# Antibody mutations against a bacterial DUF6455 protein

The site on this bacterial DUF6455 domain-containing protein posed a problem of mixed chemistry. Its helices placed acidic and basic side chains close together, with methionines and leucines among them, so an antibody Fv had to accommodate both charges alongside nonpolar surface. All structures and outcomes below were computed, and none was confirmed by experiment.

Target sequence: MPLLSLYKRMMRKADLMERMIDTVDVRDALETRADHANVLRRAANRCMTCAEPDACQSWLAEHDHADEAPGYCRNHDMFERLKHDIEAERLTHA

Starting Fv: VH: QVQLQQSGPRLVRPSQTLSLTCAISGDSVNSKRNVWSWIRQSPSRGLEWLGRTSKRLFIPNDYAVSVKSRITVNPDTSRNQFTLQLNSVTPEDTALYYCARESYGGGGFEIWGQGTLVTVSS VL: QSALTQPASVSGSPGQSITISCTGTSSDIGGGSYVSWYQQHPDKAPKVLLYENSYRPSGVSSRFSGSKSGNTASLTISGLQAEDQADYHCSSEDDSFRPVFGGGTKLTVL

This is the structural model for those sequences.
Amino acid sequence: MPLLSLYKRMMRKADLMERMIDTVDVRDALETRADHANVLRRAANRCMTCAEPDACQSWLAEHDHADEAPGYCRNHDMFERLKHDIEAERLTHA
Amino acid sequence: QVQLQQSGPRLVRPSQTLSLTCAISGDSVNSKRNVWSWIRQSPSRGLEWLGRTSKRLFIPNDYAVSVKSRITVNPDTSRNQFTLQLNSVTPEDTALYYCARESYGGGGFEIWGQGTLVTVSS
Amino acid sequence: QSALTQPASVSGSPGQSITISCTGTSSDIGGGSYVSWYQQHPDKAPKVLLYENSYRPSGVSSRFSGSKSGNTASLTISGLQAEDQADYHCSSEDDSFRPVFGGGTKLTVL
Repeated sequence: MPLLSLYKRMMRKADLMERMIDTVDVRDALETRADHANVLRRAANRCMTCAEPDACQSWLAEHDHADEAPGYCRNHDMFERLKHDIEAERLTHA
Repeated sequence: QVQLQQSGPRLVRPSQTLSLTCAISGDSVNSKRNVWSWIRQSPSRGLEWLGRTSKRLFIPNDYAVSVKSRITVNPDTSRNQFTLQLNSVTPEDTALYYCARESYGGGGFEIWGQGTLVTVSS
Repeated sequence: QSALTQPASVSGSPGQSITISCTGTSSDIGGGSYVSWYQQHPDKAPKVLLYENSYRPSGVSSRFSGSKSGNTASLTISGLQAEDQADYHCSSEDDSFRPVFGGGTKLTVL
């Protein structure tokens, strides 16, 4: 595969990850973390090895919002931890 | 519900700057999901993407190579709009200009303004 | 010159199916870039029919379908109707993620 074609696929997968962050509504939770740059980098790296980019793209095209990422999403558990951590913080400080 | 309303002059003289405005209702120009583009259409060149303003992490602000030295696309948060500035116009810049919202930085231009026909002539 | 090549015109009769081709290069469609399709009636702004190769936004008839293979994308319109008479444009992205358009296809419904 040509280097430019590989780069293009990598960048498209990284954008799919960003679309998922918005669709499952975890951007605010992510941006309040001190380590958010490292979390984003690790999330993008999981997408680089994802076996289901076409399924991801299809699902995102059909969902403006969702409570939870699809089960095949390698970032699914990270998104759920972000939701859990911010919910626990709100309950602690309420 | 999202609507794009264009405004700007219909006649511009050669060598001047073409300035167009696209007002957004039902969405924010600072949206982190949506991308805001200018596209023009002429009989000789068809549809031609000109540039975008974007808050996406992996889809940056960018311009078409053919106009990159002369174009600026800027958001205006206070008026919830974005603008096109095209410097040093020639009659070849005569076209119907559209603003458009692009879903997910490469999906589709799903919402378009009404179009502004701009003529560049002496 | 359009970056993507479309036939200048196609025609069909009501009830028939037609296909409009959109051919690029390995730097756009053949490089894995997504394809979108637009319908444009006279004196109107383009309206998106399909994006990301084959996805229909809400409100677009299931008579419109899309596919992509190699350097070529296709829009298929089944069950042609008089209101389908319009210009049709394809779009993709180059290697720098800049949108590029086809030259457009005029569809005549006979």

HC and LC mark the antibody's heavy and light chains, and residues without either label belong to the target. Numbering is sequential along each chain and follows no antibody scheme. Each round began from the best design so far, called the template.

Round 1. HC p.Tyr104Phe with LC p.Asp95Trp was predicted to leave binding about the same. HC Tyr104 had rested against Arg19, whereas phenylalanine only grazed Arg19 and Asp15. Tryptophan at LC 95 kept the contact with Leu4 but gave up a salt bridge to Lys8. These losses were either cheap or offset, perhaps by new packing of HC Phe58 on Glu18. The starting Fv remained the template.

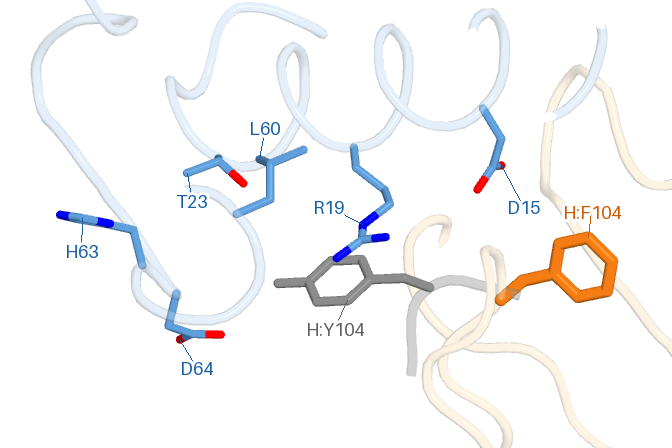
HC p.Tyr104Phe is shown near target Asp15, Arg19 and Asp64, with the old side chain gray, the new one orange and target residues blue. In every panel, a dashed line is a polar contact in that particular model; the text goes by what most predictions agree on, which may be fewer bonds.

Round 2. HC p.Lys32His and LC p.Ser33Gln were predicted to weaken binding greatly and were dropped. HC Lys32 had formed a salt bridge with Glu31 and lain against Arg27, while LC Ser33 had hydrogen-bonded to Lys8. The variant could not be placed reliably, leaving its contacts unknown. Histidine, shorter and mostly neutral, may have been a poor partner for Glu31.

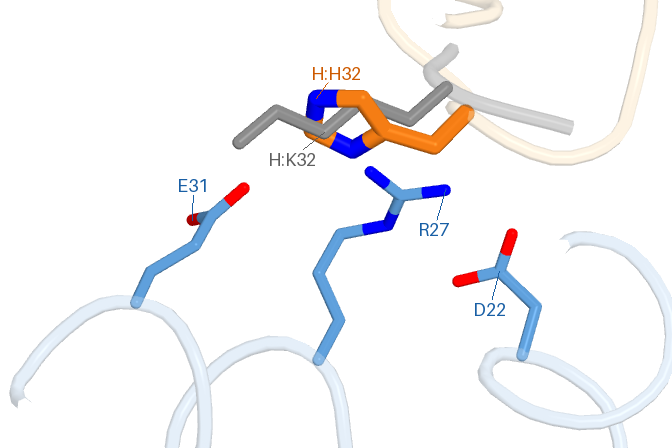
HC p.Lys32His is shown with target Asp22, Arg27 and Glu31.

Round 3. LC p.Asp28Tyr and LC p.Tyr34Leu were predicted to strengthen binding, and both entered the template. LC Leu34 kept the packing against Arg12 and Gln57 without tyrosine's hydrogen bond to Gln57, and LC 28 went from brushing Lys8 to having no consistent contact. Nearby, LC Glu93 gained packing on Lys8 and LC Phe97 on Arg12, while LC Asp95 lost its salt bridge. The neighboring loop may have settled more favorably, though the contacts did not clearly explain the gain.

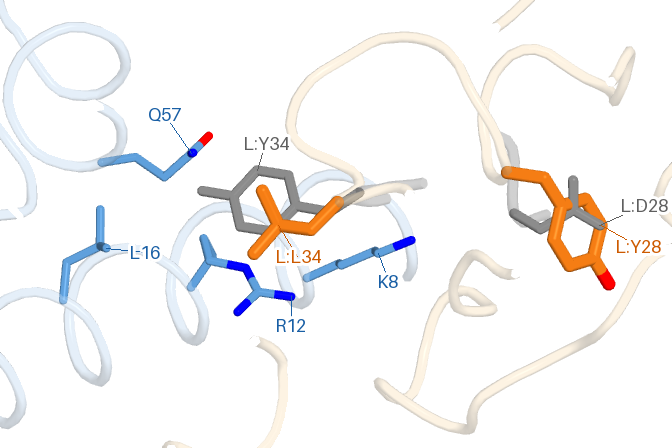
LC p.Tyr34Leu and LC p.Asp28Tyr appear with target Lys8, Arg12, Leu16 and Gln57.

Round 4. With HC p.Phe58Met, LC p.Glu52Asp and LC p.Asp95Asn, the Fv was far less likely to bind, by the model, and the template stood. HC Phe58 had covered Met11, Ala14, Asp15 and Met17, LC Glu52 had paired with Arg19, and LC Asp95 had touched Leu4. No dependable pose emerged. Flexible methionine may have filled the patch less well than a flat ring, but its effect was not isolated.

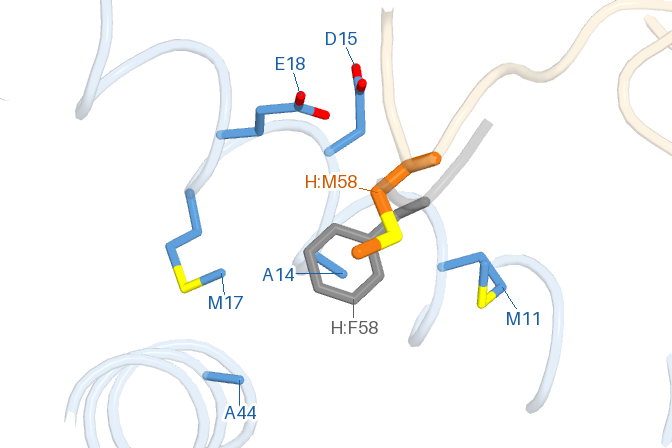
HC p.Phe58Met is drawn among target Met11, Ala14, Asp15 and Met17.

Round 5. HC p.Arg33Asn plus LC p.Tyr55Phe was predicted to destabilize the complex severely and was not kept. HC Arg33 had leaned on Asp22 and hydrogen-bonded to its backbone, and LC Tyr55 had lain over Ala61 and Glu62. The new geometry was uncertain, although asparagine plausibly lacked the reach and charge suited to this acidic area.

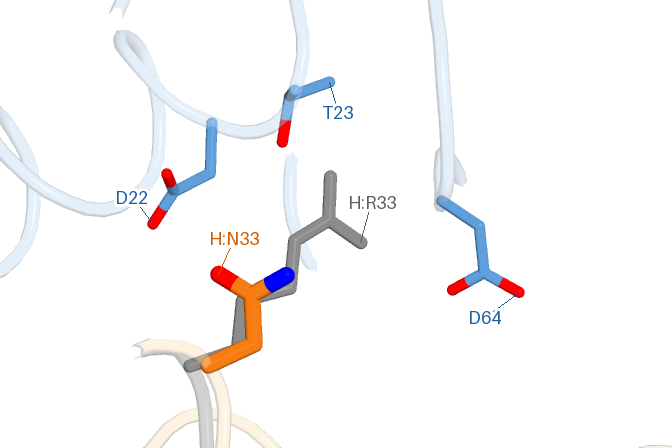
HC p.Arg33Asn is overlaid on the template's pose beside target Asp22, Thr23 and Asp64.

Round 6. Together, LC p.Leu34Pro, LC p.Glu93Asp and LC p.Phe97Gly were predicted to be harmful and were set aside. Proline retained little of leucine's contact with Arg12 and Gln57. The shorter LC Asp93 kept a backbone hydrogen bond to Lys8 but lost its packing there and the salt bridge to Arg12. Glycine removed the ring that had covered Lys8, Met11 and Arg12. Regained polar contacts to Gln57 and Lys8 elsewhere apparently could not compensate.

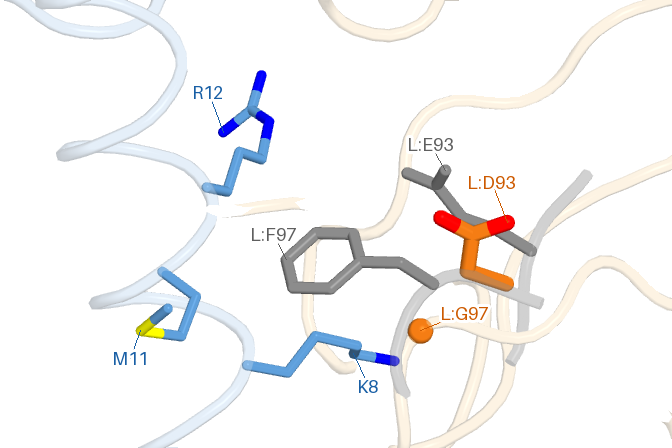
LC p.Glu93Asp and LC p.Phe97Gly are shown with target Lys8, Met11 and Arg12.

Round 7. HC p.Arg56Tyr and LC p.Asp95Arg were predicted to weaken binding sharply, so neither was retained. HC Arg56 had formed salt bridges with Asp15, Glu18 and Asp22, which neutral tyrosine could not reproduce. LC 95, previously against Leu4, became positive in the vicinity of Lys8. Either charge change could have mattered, but the variant gave no trustworthy structure to inspect.

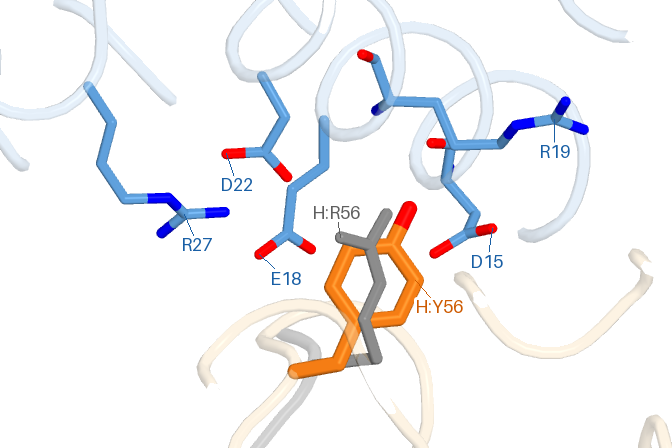
HC p.Arg56Tyr is laid onto the template's pose near target Asp15, Glu18 and Asp22.

Round 8. HC p.Arg56Asn, LC p.Asp95Tyr and LC p.Phe97Gln made binding much less likely, by the model, and were discarded. The complex had no well-defined arrangement. Besides altering the contact with Leu4, the set removed both the charge facing the acidic cluster and the ring over Met11, so the cost may have been shared.

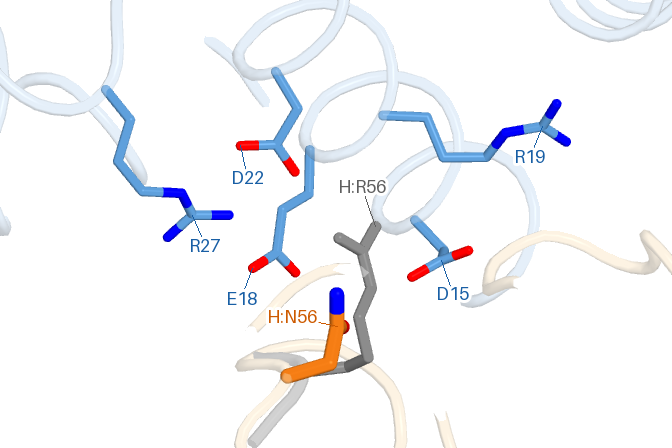
HC p.Arg56Asn is superimposed on the template's pose with target Asp15, Glu18 and Asp22.

Round 9. Pairing HC p.Arg56Asn with LC p.Asp94Glu was predicted to be very harmful, and the template was unchanged. LC Asp94 had bonded to Lys8 through its backbone, something glutamate could in principle also do. The loss of arginine's salt bridges was therefore the likelier cause, though the variant's placement was too uncertain to confirm this.

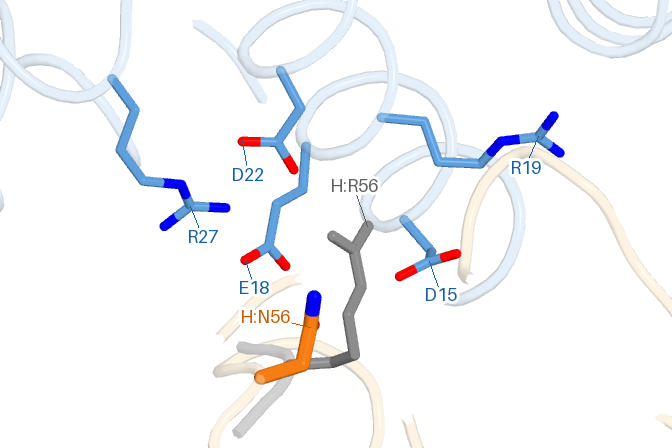
Target Asp15, Glu18, Arg19 and Asp22 accompany HC p.Arg56Asn, placed in the template's pose.

Round 10. For HC p.Arg56Gly with LC p.Asp95Glu, the prediction was a strongly destabilized complex, and the pair was rejected. The residue beside Leu4 stayed acidic, whereas glycine left no side chain to offer the target's acidic cluster. New contacts could not be assigned, but suspicion again fell on removing HC Arg56.

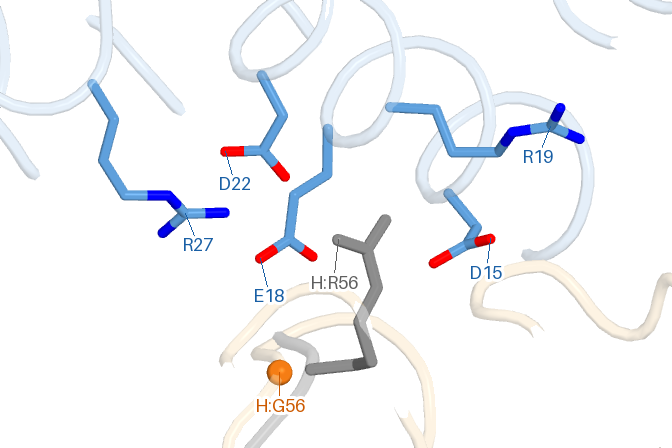
HC p.Arg56Gly is mapped onto the template's pose by target Asp15, Glu18 and Asp22.

Round 11. HC p.Glu102Leu and LC p.Phe97Gly were predicted to weaken binding and were not carried forward. Neither residue at HC 102 touched the target consistently. Glycine at LC 97 lost the packing on Lys8, Met11 and Arg12, and LC Glu93 lost its Lys8 packing and Arg12 salt bridge. The ring may thus have supported its neighbor too. New contacts from HC Tyr104 to Arg19, Asp22 and Thr23 seemed insufficient to make up the difference.

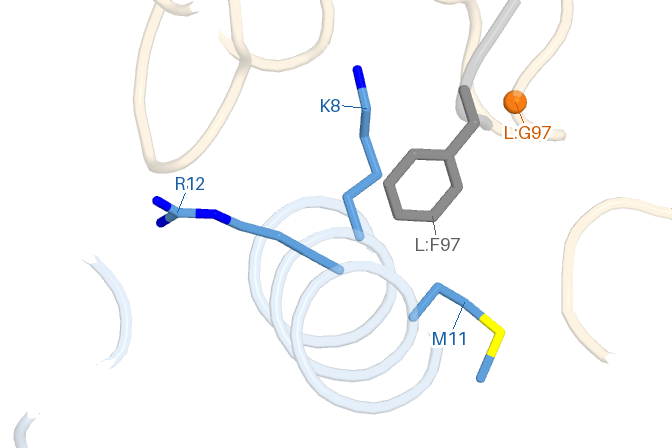
LC p.Phe97Gly appears beside target Lys8, Met11 and Arg12.

Round 12. A variant carrying HC p.Phe58Met, LC p.Leu34Thr and LC p.Asp95Met was far less likely to bind, by the model, and went no further. The original residues had packed against the patch around Met11, the Arg12 and Gln57 pair, and Leu4, respectively. Their replacements could not be located with confidence. The mutation shared with round 4 suggested, without proving, a need for the HC Phe58 ring.

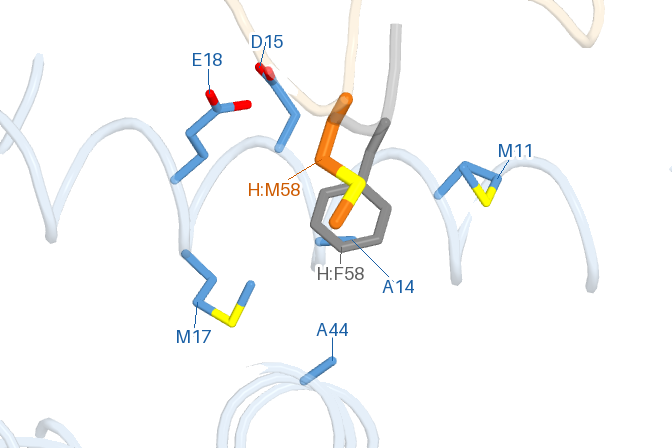
HC p.Phe58Met is shown with target Met11, Ala14, Met17 and Glu18.

Round 13. HC p.Arg33Tyr, HC p.Arg56Tyr and LC p.Phe97Gln were predicted to be highly harmful, leaving the template as it was. Both arginines had engaged Asp22, and the phenylalanine had covered Lys8, Met11 and Arg12. No credible pose remained, possibly because contacts at both ends of this helical stretch were disturbed at once.

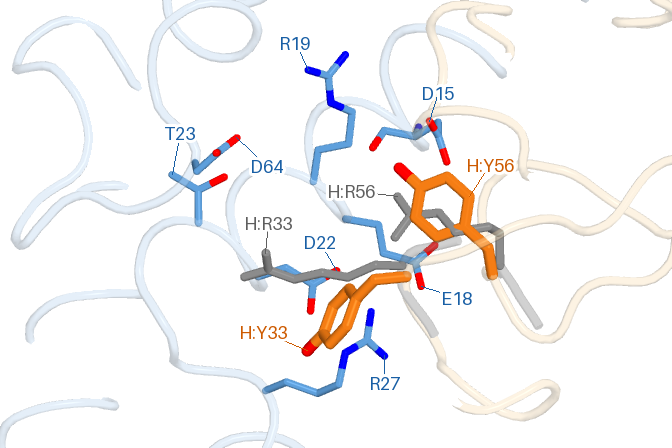
HC p.Arg56Tyr and HC p.Arg33Tyr are overlaid on the template's pose near target Asp15, Glu18, Asp22 and Asp64.

Round 14. HC p.Leu57Trp with LC p.Ser96Phe was predicted to stabilize the complex, and the variant became the template. Tryptophan preserved leucine's backbone hydrogen bond to Glu18 and its packing on Glu18 and Leu40, while extending to Ile21, Arg27 and Leu30. LC Phe96 met Tyr7, where serine had made no lasting contact. Both rings probably buried more nonpolar surface, but their contributions could not be separated.

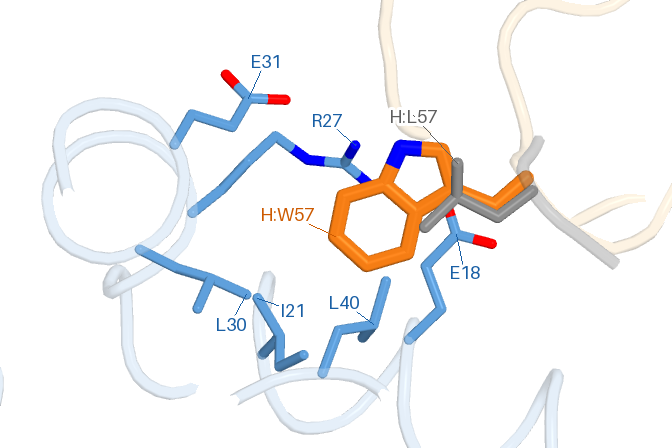
HC p.Leu57Trp is drawn among target Glu18, Ile21, Arg27, Leu30 and Leu40.

Round 16's predecessor is described next.

Round 15. HC p.Lys32Asp and LC p.Phe97Glu were predicted to weaken binding drastically and were left out. HC Lys32 had rested on Arg27, and LC Phe97 on Lys8, Met11 and Arg12. Although both acids were introduced near basic target residues, no reliable complex resulted. Opposite charge apparently could not substitute for the packing at one or both positions.

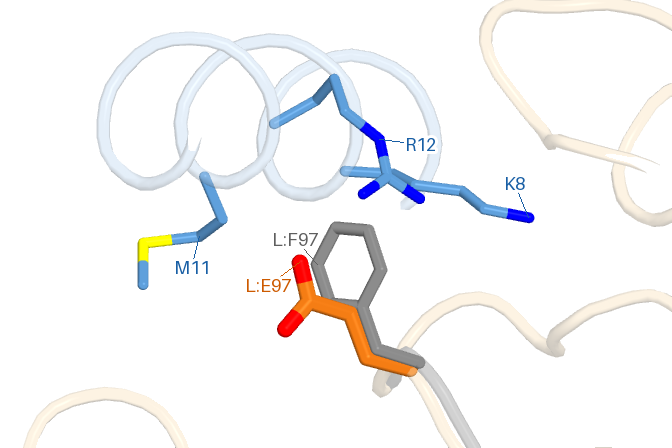
LC p.Phe97Glu is set into the template's pose with target Lys8, Met11 and Arg12.

Round 16. The combination of LC p.Ser33Asp, LC p.Glu52Ala and LC p.Asp95Tyr was predicted to be helpful and was adopted. LC Asp33 replaced serine's hydrogen bond to Lys8 with salt bridges to Lys8 and Arg12. LC Tyr95 spread beyond Leu4 onto Met1, Ser5 and Lys8. Alanine at LC 52 surrendered the salt bridge to Arg19 and only skimmed Gln57 and Ala61. The added charge pairing and packing plausibly outweighed that loss, though no mutation was tested alone.

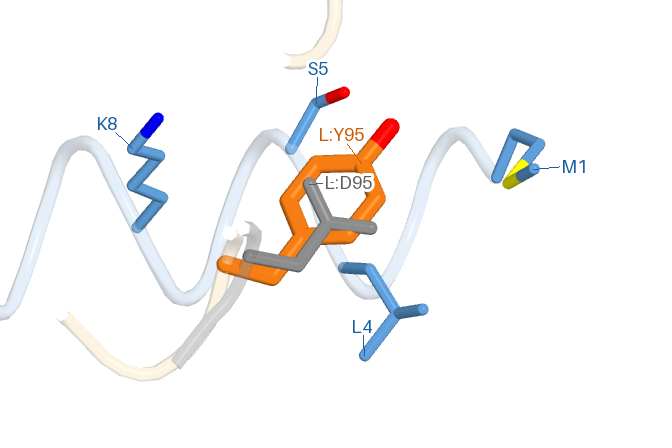
LC p.Asp95Tyr is shown with target Met1, Leu4, Ser5 and Lys8.

The round 16 design was the best overall, with a confidently modelled interface and far better predicted binding than the start. It combined the mutations of rounds 3, 14 and 16.

Final Fv: VH: QVQLQQSGPRLVRPSQTLSLTCAISGDSVNSKRNVWSWIRQSPSRGLEWLGRTSKRWFIPNDYAVSVKSRITVNPDTSRNQFTLQLNSVTPEDTALYYCARESYGGGGFEIWGQGTLVTVSS VL: QSALTQPASVSGSPGQSITISCTGTSSYIGGGDLVSWYQQHPDKAPKVLLYANSYRPSGVSSRFSGSKSGNTASLTISGLQAEDQADYHCSSEDYFFRPVFGGGTKLTVL

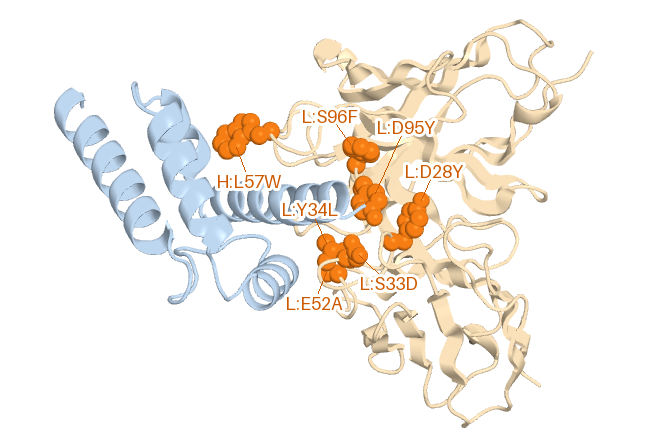
The whole final complex is shown with the target pale blue, the binder pale orange and side chains that differ from the start as orange spheres.

The predictions favored matching each charged patch locally: arginine at HC 56 against Asp15, Glu18 and Asp22, aspartate at LC 33 against Lys8 and Arg12, and glutamate at LC 93 reaching Arg12. Long basic side chains suited HC 32 and HC 33. For packing, they favored tryptophan at HC 57, phenylalanine at HC 58, leucine at LC 34, and aromatic rings from LC 95 to LC 97 along the target's N-terminal stretch. Because mutations always came in groups, each preference remained an inference. The changes to avoid, by the model, were removing those HC positive charges, shortening LC Glu93, and exchanging the rings at HC 58 or LC 97 for small, flexible or polar side chains.